User: What is the target?

Model: It is ORF139, or possibly one domain of it, and the binder is a nanobody. The site spans helices, strands and loops, and mixes acidic side chains with hydrophobic ones.

User: Here are the sequences.

Target: MERLDRDKALEILNKTSIVLQNQEDFNVSEVRDVYGAKCVTIGYDTEDYFLIYDNNKLTLNSKPNDSGFDNTVTVNSFEDILNTIGEED

Starting nanobody: QVQLQESGGGLVQPGGSLRLSCAASGSGFLILSMGWYRQAPGKQREQVATIRGHHNTDYADSVKGRFTISRDNAKNTVYLQMNSLKPEDTAVYYCNAAYLTVEGRTLTSWGQGTQVTVSS

Predicted starting complex, target first:
């Protein structure tokens, strides 16, 4: 079980939102509260990603389906997020 | 900093084909775009083909219909398939990439170049 401290998770969420909003290649939301979880939505290329902090885990989710997401990756840093986006295609 | 390595250049007869490859190496970045530029002796470097993301391509008019750029999603590698080569395609071909760093900066890297010679 990989757990991430809330303050660290918020730091990553905020950095991801701010940095990627400055890039024309991305369509990125502010950090939002969604049913008790923190979320940033990231549009890039032909894919939508959902960066979600819930249950002490930060995950990068994509390919939504009927029950959740086909792709879920636990991330612990902005670097993890960039690497995951770079590998998904 | 992202390092780029081109390969696939060589000598080919007019009407022939070559496939160039460019691999990006390093860690802590996301490649936003890659492309190919070329420079013949005594001429300015010119854009040949670029790909932004994985599907958004742009080509110089002189190569449309003959060259195809593509990107391998998993390997940070871009390819240039060159068909129906002409002597005027003779040049050093350079790979270029724009990338986002973990520090939030957008930077650019160039490869060392690979020679393509189309001899009549």
């Amino acid at each position: 079980m990989e757990r991430l401290d809330r303050d660290k998770a918020l730091e990553i969420l905020n950095k991801t939102s701010i940095v990627l909003q400055n890039q024309e290649d991305f369509n990125v939301s502010e950090v939002r509260d969604v049913y008790g979880a923190k979320c940033v939505t990231i549009g890039y290329d032909t894919e939508d990603y959902f960066l979600i902090y819930d249950n002490n885990k930060l995950t990068l989710n994509s390919k939504p389906n009927d029950s959740g997401f086909d792709n879920t990756v636990t991330v612990n840093s902005f670097e993890d997020i960039l690497n995951t986006i770079g590998e998904e295609d | 900093q992202v390092q780029l390595q081109e390969s696939g250049g060589g000598l080919v007869q007019p009407g022939g084909s070559l496939r160039l490859s460019c691999a990006a190496s390093g860690s802590g970045f996301l490649i936003l775009s890659m492309g190919w530029y070329r420079q013949a002796p005594g001429k300015q470097r010119e854009q040949v083909a670029t790909i932004r993301g994985h599907h958004n391509t742009d080509y110089a008019d002189s190569v449309k219909g003959r060259f195809t750029i593509s990107r391998d999603n998993a390997k940070n590698t871009v390819y240039l398939q060159m068909n129906s080569l002409k002597p005027e395609d003779t040049a050093v071909y350079y790979c270029n990439a724009a990338y986002l760093t973990v520090e939030g900066r957008t930077l650019t890297s160039w490869g060392q170049g690979t020679q393509v010679t189309v001899s009549s």

Model: Numbering runs sequentially along each chain, without an antibody scheme. Every structure and binding effect here comes from computation, with nothing measured. Each candidate is compared with the parent, the best design so far.

User: Start with the binder swaps L32Y and R52E. In CDR1, L32 rests against the target's D25 and F26; in CDR2, R52 forms a salt bridge with D25. Is predicted binding diminished?

Model: Yes, greatly, and the model cannot place the candidate reliably. Glutamate probably repels the target's D25, and tyrosine may crowd F26, but their effects cannot be separated. The parent stays.

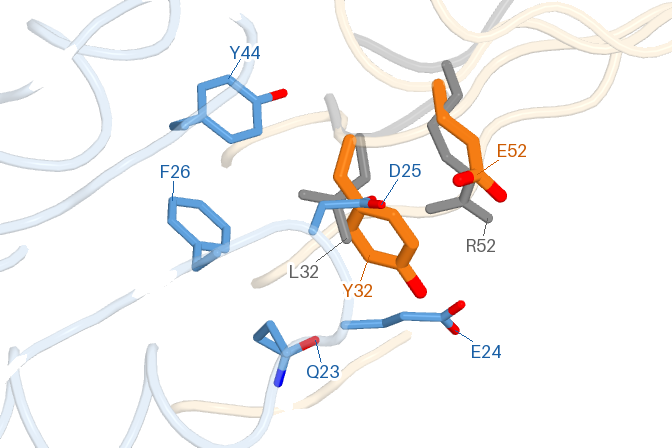
L32Y and R52E near the target's D25 and F26, with old side chains gray, new ones orange and target residues blue. These views use one predicted model apiece and draw its polar contacts as dashes; some don't hold up in repeat predictions, and the text doesn't count them.

User: Quick question: does G28V improve predicted binding? This CDR1 glycine only grazes the target's E79 and N83.

Model: No, it is predicted to bind far worse, with no trustworthy pose. Valine may not fit so near the target's helix, or the loop may need a backbone shape that glycine allows.

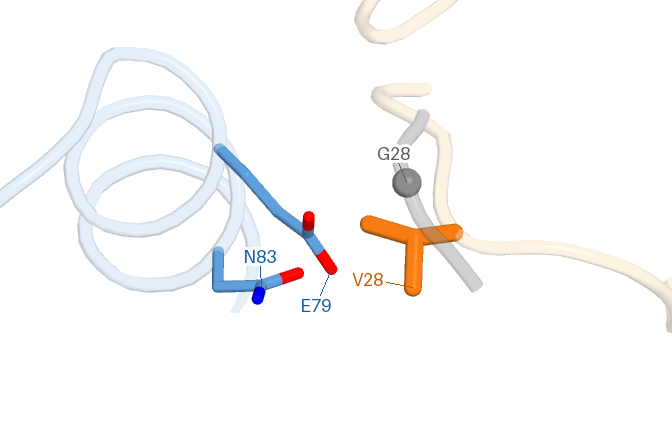
G28V beside the target's E79 and N83.

User: Summarise the consequence of R52N with H55L, both in CDR2. R52 pairs with the target's D25, while H55 brushes its D45 and T46.

Model: Sharply reduced binding is predicted, and the placement becomes uncertain. Asparagine cannot keep the salt bridge, and leucine puts a greasy group beside polar residues. Either could be responsible.

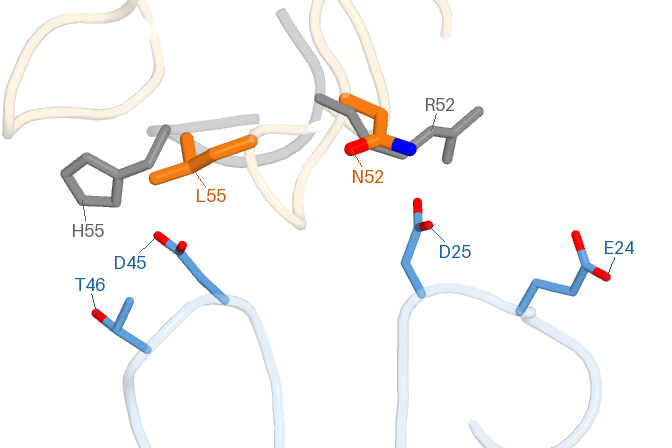
R52N and H55L with the target's E24, D25, D45 and T46.

User: Next come H54R and A98R. In CDR2, H54 makes backbone and side-chain hydrogen bonds with the target's D45; in CDR3, A98 has no lasting contact. Claim: candidate and parent bind about equally. True or false?

Model: False; the candidate is predicted to bind better and becomes the parent. R54 keeps the backbone bond to the target's D45 and reaches D89, lying against it and forming a salt bridge. R98 pairs with the target's D25. Long, positive side chains plausibly suit these acidic patches, though neither swap earns the credit alone.

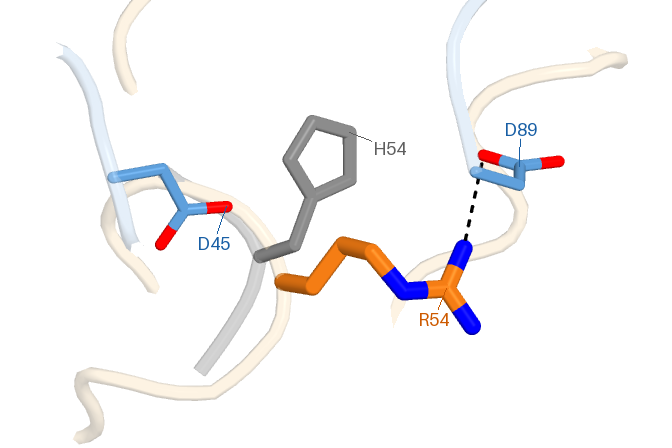
H54R with the target's D45 and D89.

User: Should I expect a boost from R54Y, R98P and T106V? The arginines have the contacts you just described, and T106 in CDR3 hydrogen-bonds to the target's Q23.

Model: No, expect a steep decline, with no dependable pose. Both positive charges disappear, valine lacks threonine's hydroxyl, and proline may distort the base of CDR3. The parent keeps its arginines.

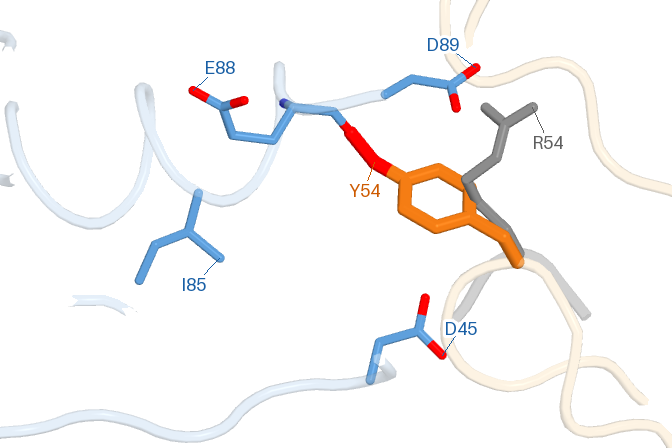
R54Y with the target's D45, I85, E88 and D89.

User: I wonder whether S27A, R105Q and T106N make a weaker binder. S27 in CDR1 and R105 in CDR3 have no persistent target contact, and T106 bonds to the target's Q23.

Model: Not weaker; stronger, in the prediction, so all three carry forward. N106 still hydrogen-bonds to the target's Q23, as an amide readily can, while A27 and Q105 stay clear of the target. These contacts do not explain the gain.

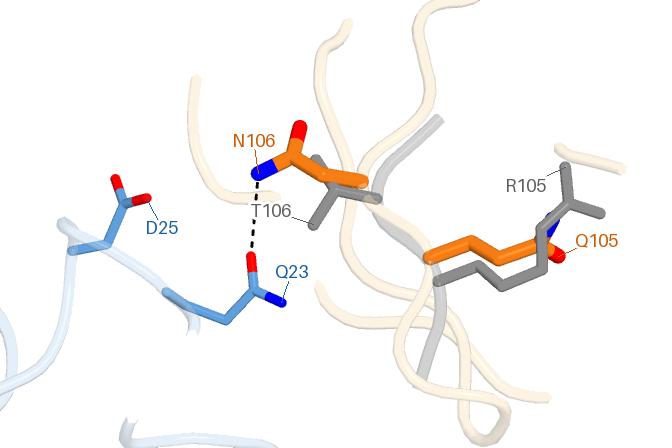
T106N and R105Q near the target's Q23 and D25.

User: L30 in CDR1 nestles against the target's F26, L82 and I85, and R98 pairs with its D25. Is predicted binding diminished by L30Y with R98L?

Model: Yes, severely. Y30 keeps leucine's partners, adds the target's Y44 and G86, and hydrogen-bonds to Y44, but L98 loses the salt bridge. The binder's L32 also leaves F26 and Y44, while R54 gains contact with Y44 but loses its backbone bond to D45. The ring may push its neighbours out of position, compounding the lost charge.

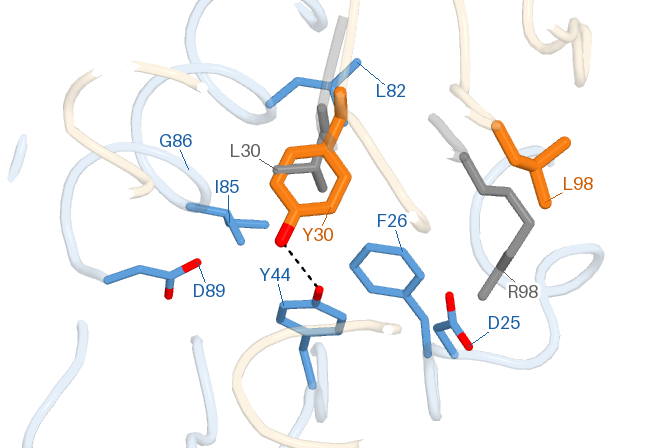
L30Y and R98L with the target's D25, F26, Y44, L82 and I85.

User: Does G104H make it bind better? This CDR3 glycine just skims the target's V19 and Q23.

Model: No, predicted binding is worse. H104 settles against the target's K15, V19 and F78, but the binder's V102 loses its backbone bond to K15, and its L100 leaves F26. The added bulk seems to shift CDR3, costing more than the new contacts supply.

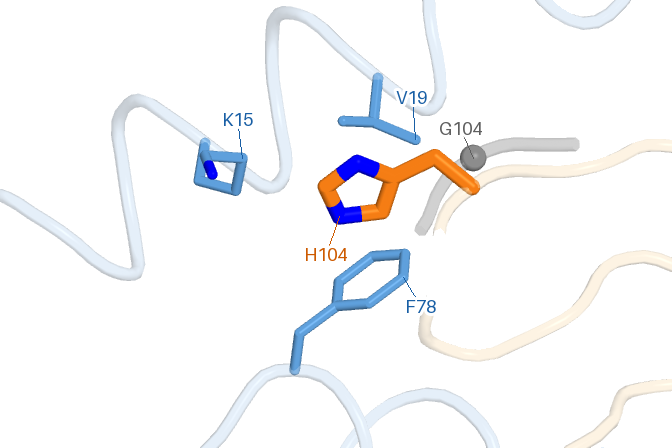
G104H with the target's K15, V19 and F78.

User: Summarise the effect of R54Q. In this parent, R54 has its backbone bond to the target's D45 and lies against D89.

Model: Reduced binding is predicted. Q54 keeps the backbone bond but loses the target's D89, and the binder's L100 comes away from F26. As a lone swap, this shows that arginine contributes in the model, probably through reach and charge.

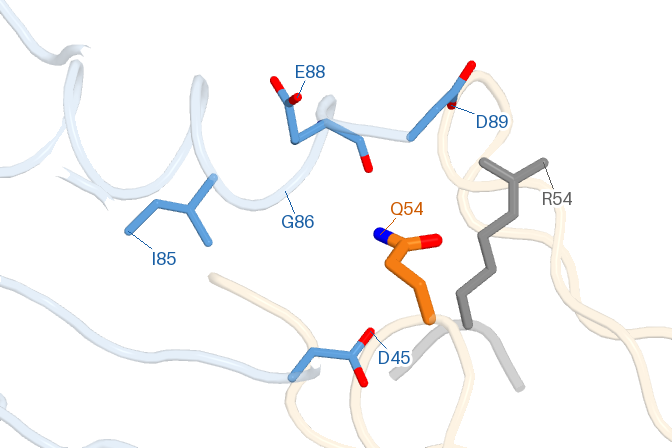
R54Q with the target's D45, I85, E88 and D89.

User: Take L32Y, G53S and R98S. L32 touches the target's D25, F26 and Y44, G53 in CDR2 grazes its D45, and R98 pairs with D25. True or false: this binds about as well as the parent?

Model: False; it is predicted to bind much worse, and no reliable pose emerges. Serine at 98 gives up the salt bridge, and the other swaps add bulk where space may be tight. L32Y again accompanies a large loss, but is again not tested alone.

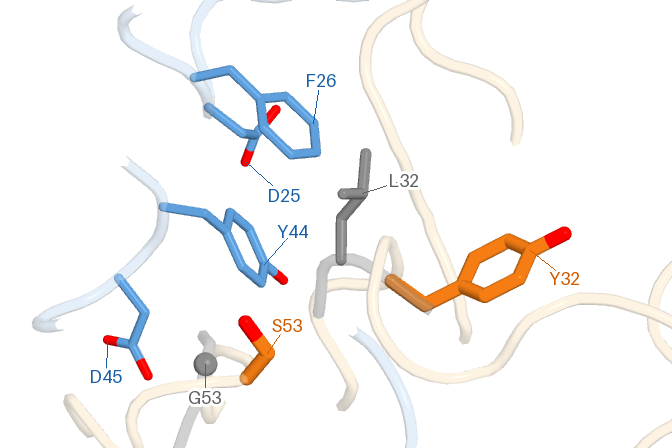
G53S and L32Y laid onto the parent's pose, with the target's D25, F26, Y44 and D45.

User: Should I expect L32R with R98L to boost binding? L32 again starts against the target's D25, F26 and Y44, and R98 is paired with D25.

Model: No, expect a decline. R32 stays against the target's F26 and hydrogen-bonds to Q23 and the backbone of E24. The binder's G28 gains a backbone bond to N83, and its L30 reaches Y44. However, L98 offers no contact and the binder's L100 leaves F26. The new bonds apparently cannot make up for those losses.

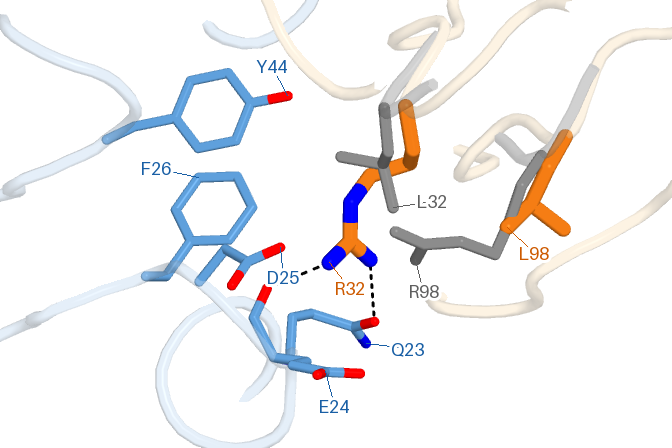
L32R and R98L with the target's Q23, E24, D25, F26 and Y44.

User: Would L30K, I31L and R98L make a weaker binder? L30 sits against the target's F26, L82 and I85, I31 in CDR1 brushes its Y44, and R98 pairs with D25.

Model: Yes, weaker by prediction. K30 lies along the target's Y44 and L82 and bonds to the backbone of I85, but gives up F26. L31 remains marginal, and L98 lacks the salt bridge. The binder's L32 loses Y44, and its L100 loses F26. Lysine may cover this hydrophobic patch poorly, though R98L could account for the drop.

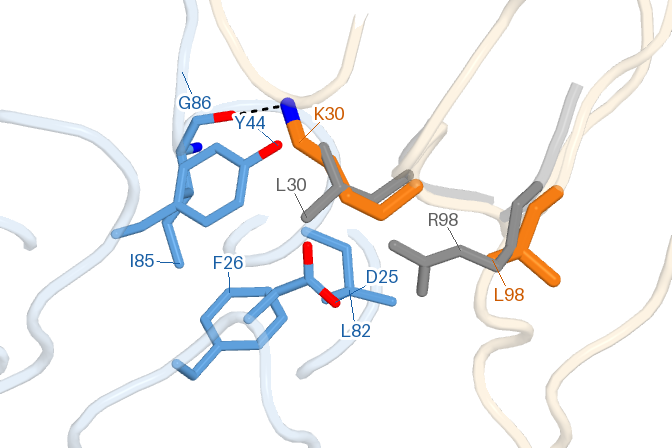
L30K and R98L with the target's D25, F26, Y44, L82 and I85.

User: Now L32D, R54W and N106K. L32 contacts the target's D25, F26 and Y44, R54 contacts D45 and D89, and N106 bonds to Q23. Is predicted binding diminished?

Model: Yes, heavily, and the model finds no convincing arrangement. Aspartate near the target's D25 probably brings repulsion, tryptophan removes a charge suited to D89, and lysine may be too long for the bond to Q23. No single cause is isolated.

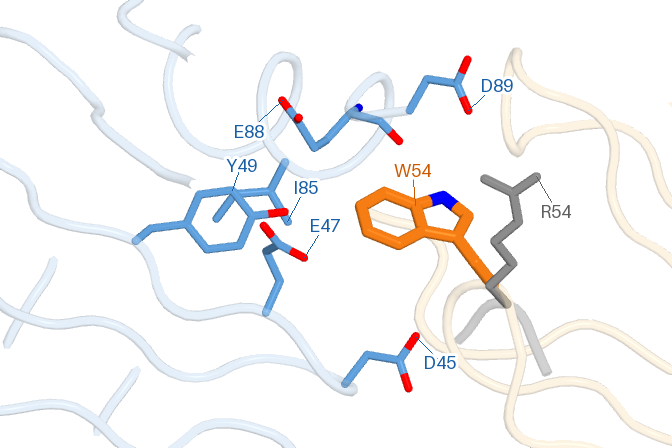
R54W with the target's D45, E47, Y49, E88 and D89.

User: Do R52L, R54L and T101V raise predicted binding? R52 pairs with the target's D25, R54 meets D45 and D89, and T101 in CDR3 lightly touches F78 and L82.

Model: No, predicted binding falls a long way, leaving the pose unresolved. Leucines facing acidic residues likely sacrifice electrostatic attraction. Valine might suit the hydrophobic neighbours of position 101, but any such effect is hidden.

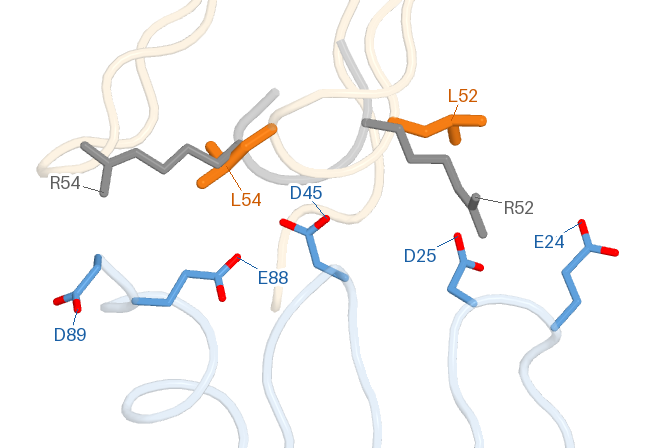
R54L and R52L with the target's E24, D25, D45, E88 and D89.

User: Summarise the consequence of L30M, replacing the leucine that sits against the target's F26, L82 and I85.

Model: Enhanced binding is predicted, and this becomes the parent. M30 keeps those partners and adds the target's Y44 and G86. Although the binder's L32 loses Y44, its R54 gains that contact, its L100 reaches L82, and its framework residue N73 meets E87. Flexible, unbranched methionine probably fills the patch while letting its neighbours settle.

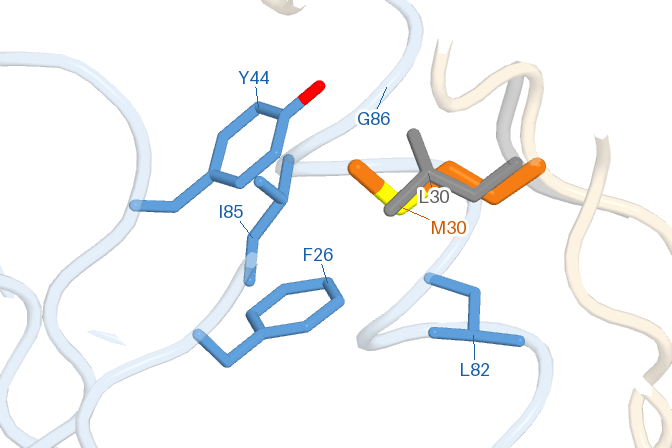
L30M with the target's F26, Y44, L82, I85 and G86.

User: Consider R54H, Q105G and N106T. R54 now lies against the target's Y44, D45 and D89, keeps its backbone bond to D45, and hydrogen-bonds to Y49 and the backbones of I85 and E88. Q105 has no regular contact, and N106 bonds to Q23. About equal to the parent, true or false?

Model: False; predicted binding is far worse. H54 bonds to the target's D45 and the E88 backbone and touches D89, but misses Y44, Y49 and I85. T106 holds Q23, and G105 makes no contact. The binder's R52 regains a salt bridge to D25, while its N73 leaves E87. Histidine seems too short for arginine's network, and glycine may loosen CDR3.

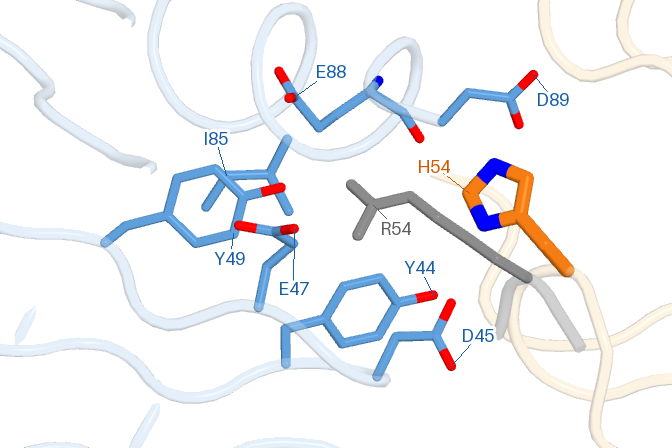
R54H with the target's Y44, D45, Y49, I85, E88 and D89.

User: Should I expect a boost from R54K with N106T? R54 starts with that same network, and N106 with its bond to the target's Q23.

Model: No, expect a decline. K54 keeps the backbone bond to the target's D45 and rests against E88 and D89, but loses Y44 and the bonds to Y49, I85 and E88. T106 still bonds to Q23, and the binder's R52 gains salt bridges to E24 and D25. Charge alone seems insufficient at 54, where arginine's flat tip can donate hydrogen bonds in several directions, though N106T may contribute to the drop.

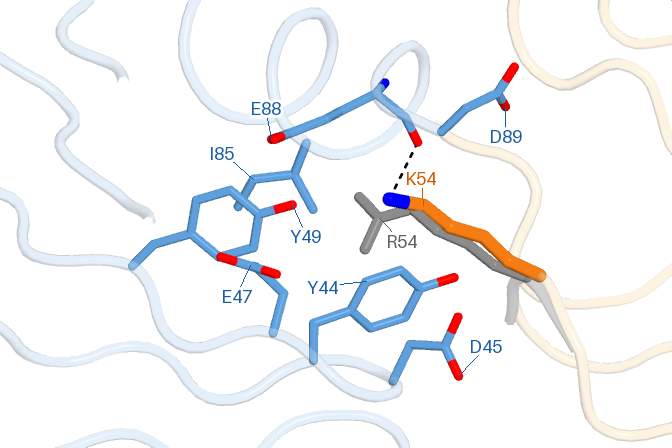
R54K with the target's Y44, D45, Y49, I85, E88 and D89.

User: Which design comes out best?

Model: The L30M candidate, which also carries S27A, H54R, A98R, R105Q and T106N. It is predicted to bind far better than the start, with a confidently modelled interface.

Its sequence: QVQLQESGGGLVQPGGSLRLSCAASGAGFMILSMGWYRQAPGKQREQVATIRGRHNTDYADSVKGRFTISRDNAKNTVYLQMNSLKPEDTAVYYCNARYLTVEGQNLTSWGQGTQVTVSS

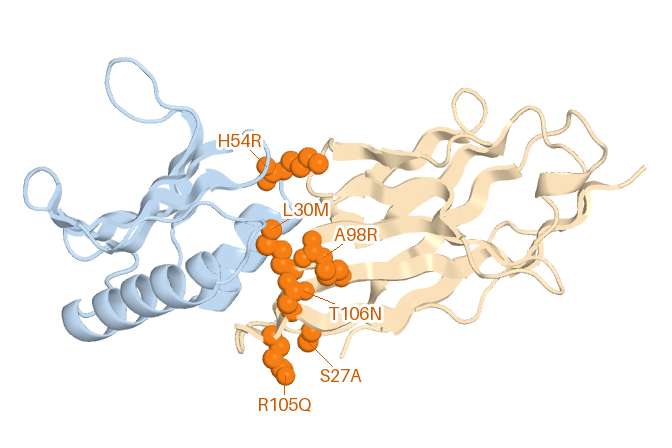
The final complex, target pale blue and binder pale orange, with side chains that differ from the start as orange spheres.

User: What does this target want from a binder?

Model: The predictions favor hydrophobic contact flanked by arginines. Binder position 30 prefers flexible methionine against the target's F26, Y44, L82 and I85, supported by the binder's L32 and L100 around F26. Position 54 prefers arginine, reaching the target's D45, Y49 and D89 and nearby backbone. Lone swaps support the choices at 30 and 54.

Arginine at binder position 98 pairs with the target's D25, and every candidate that removes it fares worse, though always alongside other swaps. The same trend argues for keeping the binder's R52. Position 106 suits a small polar side chain, here asparagine, bonding to the target's Q23, while the binder's V102 backbone holds K15.

The predictions disfavor bulk at the binder's G28 and G104, acidic side chains near the target's D25, and trading the interface arginines for neutral residues. Extra contacts are no guarantee of a gain when existing ones are displaced.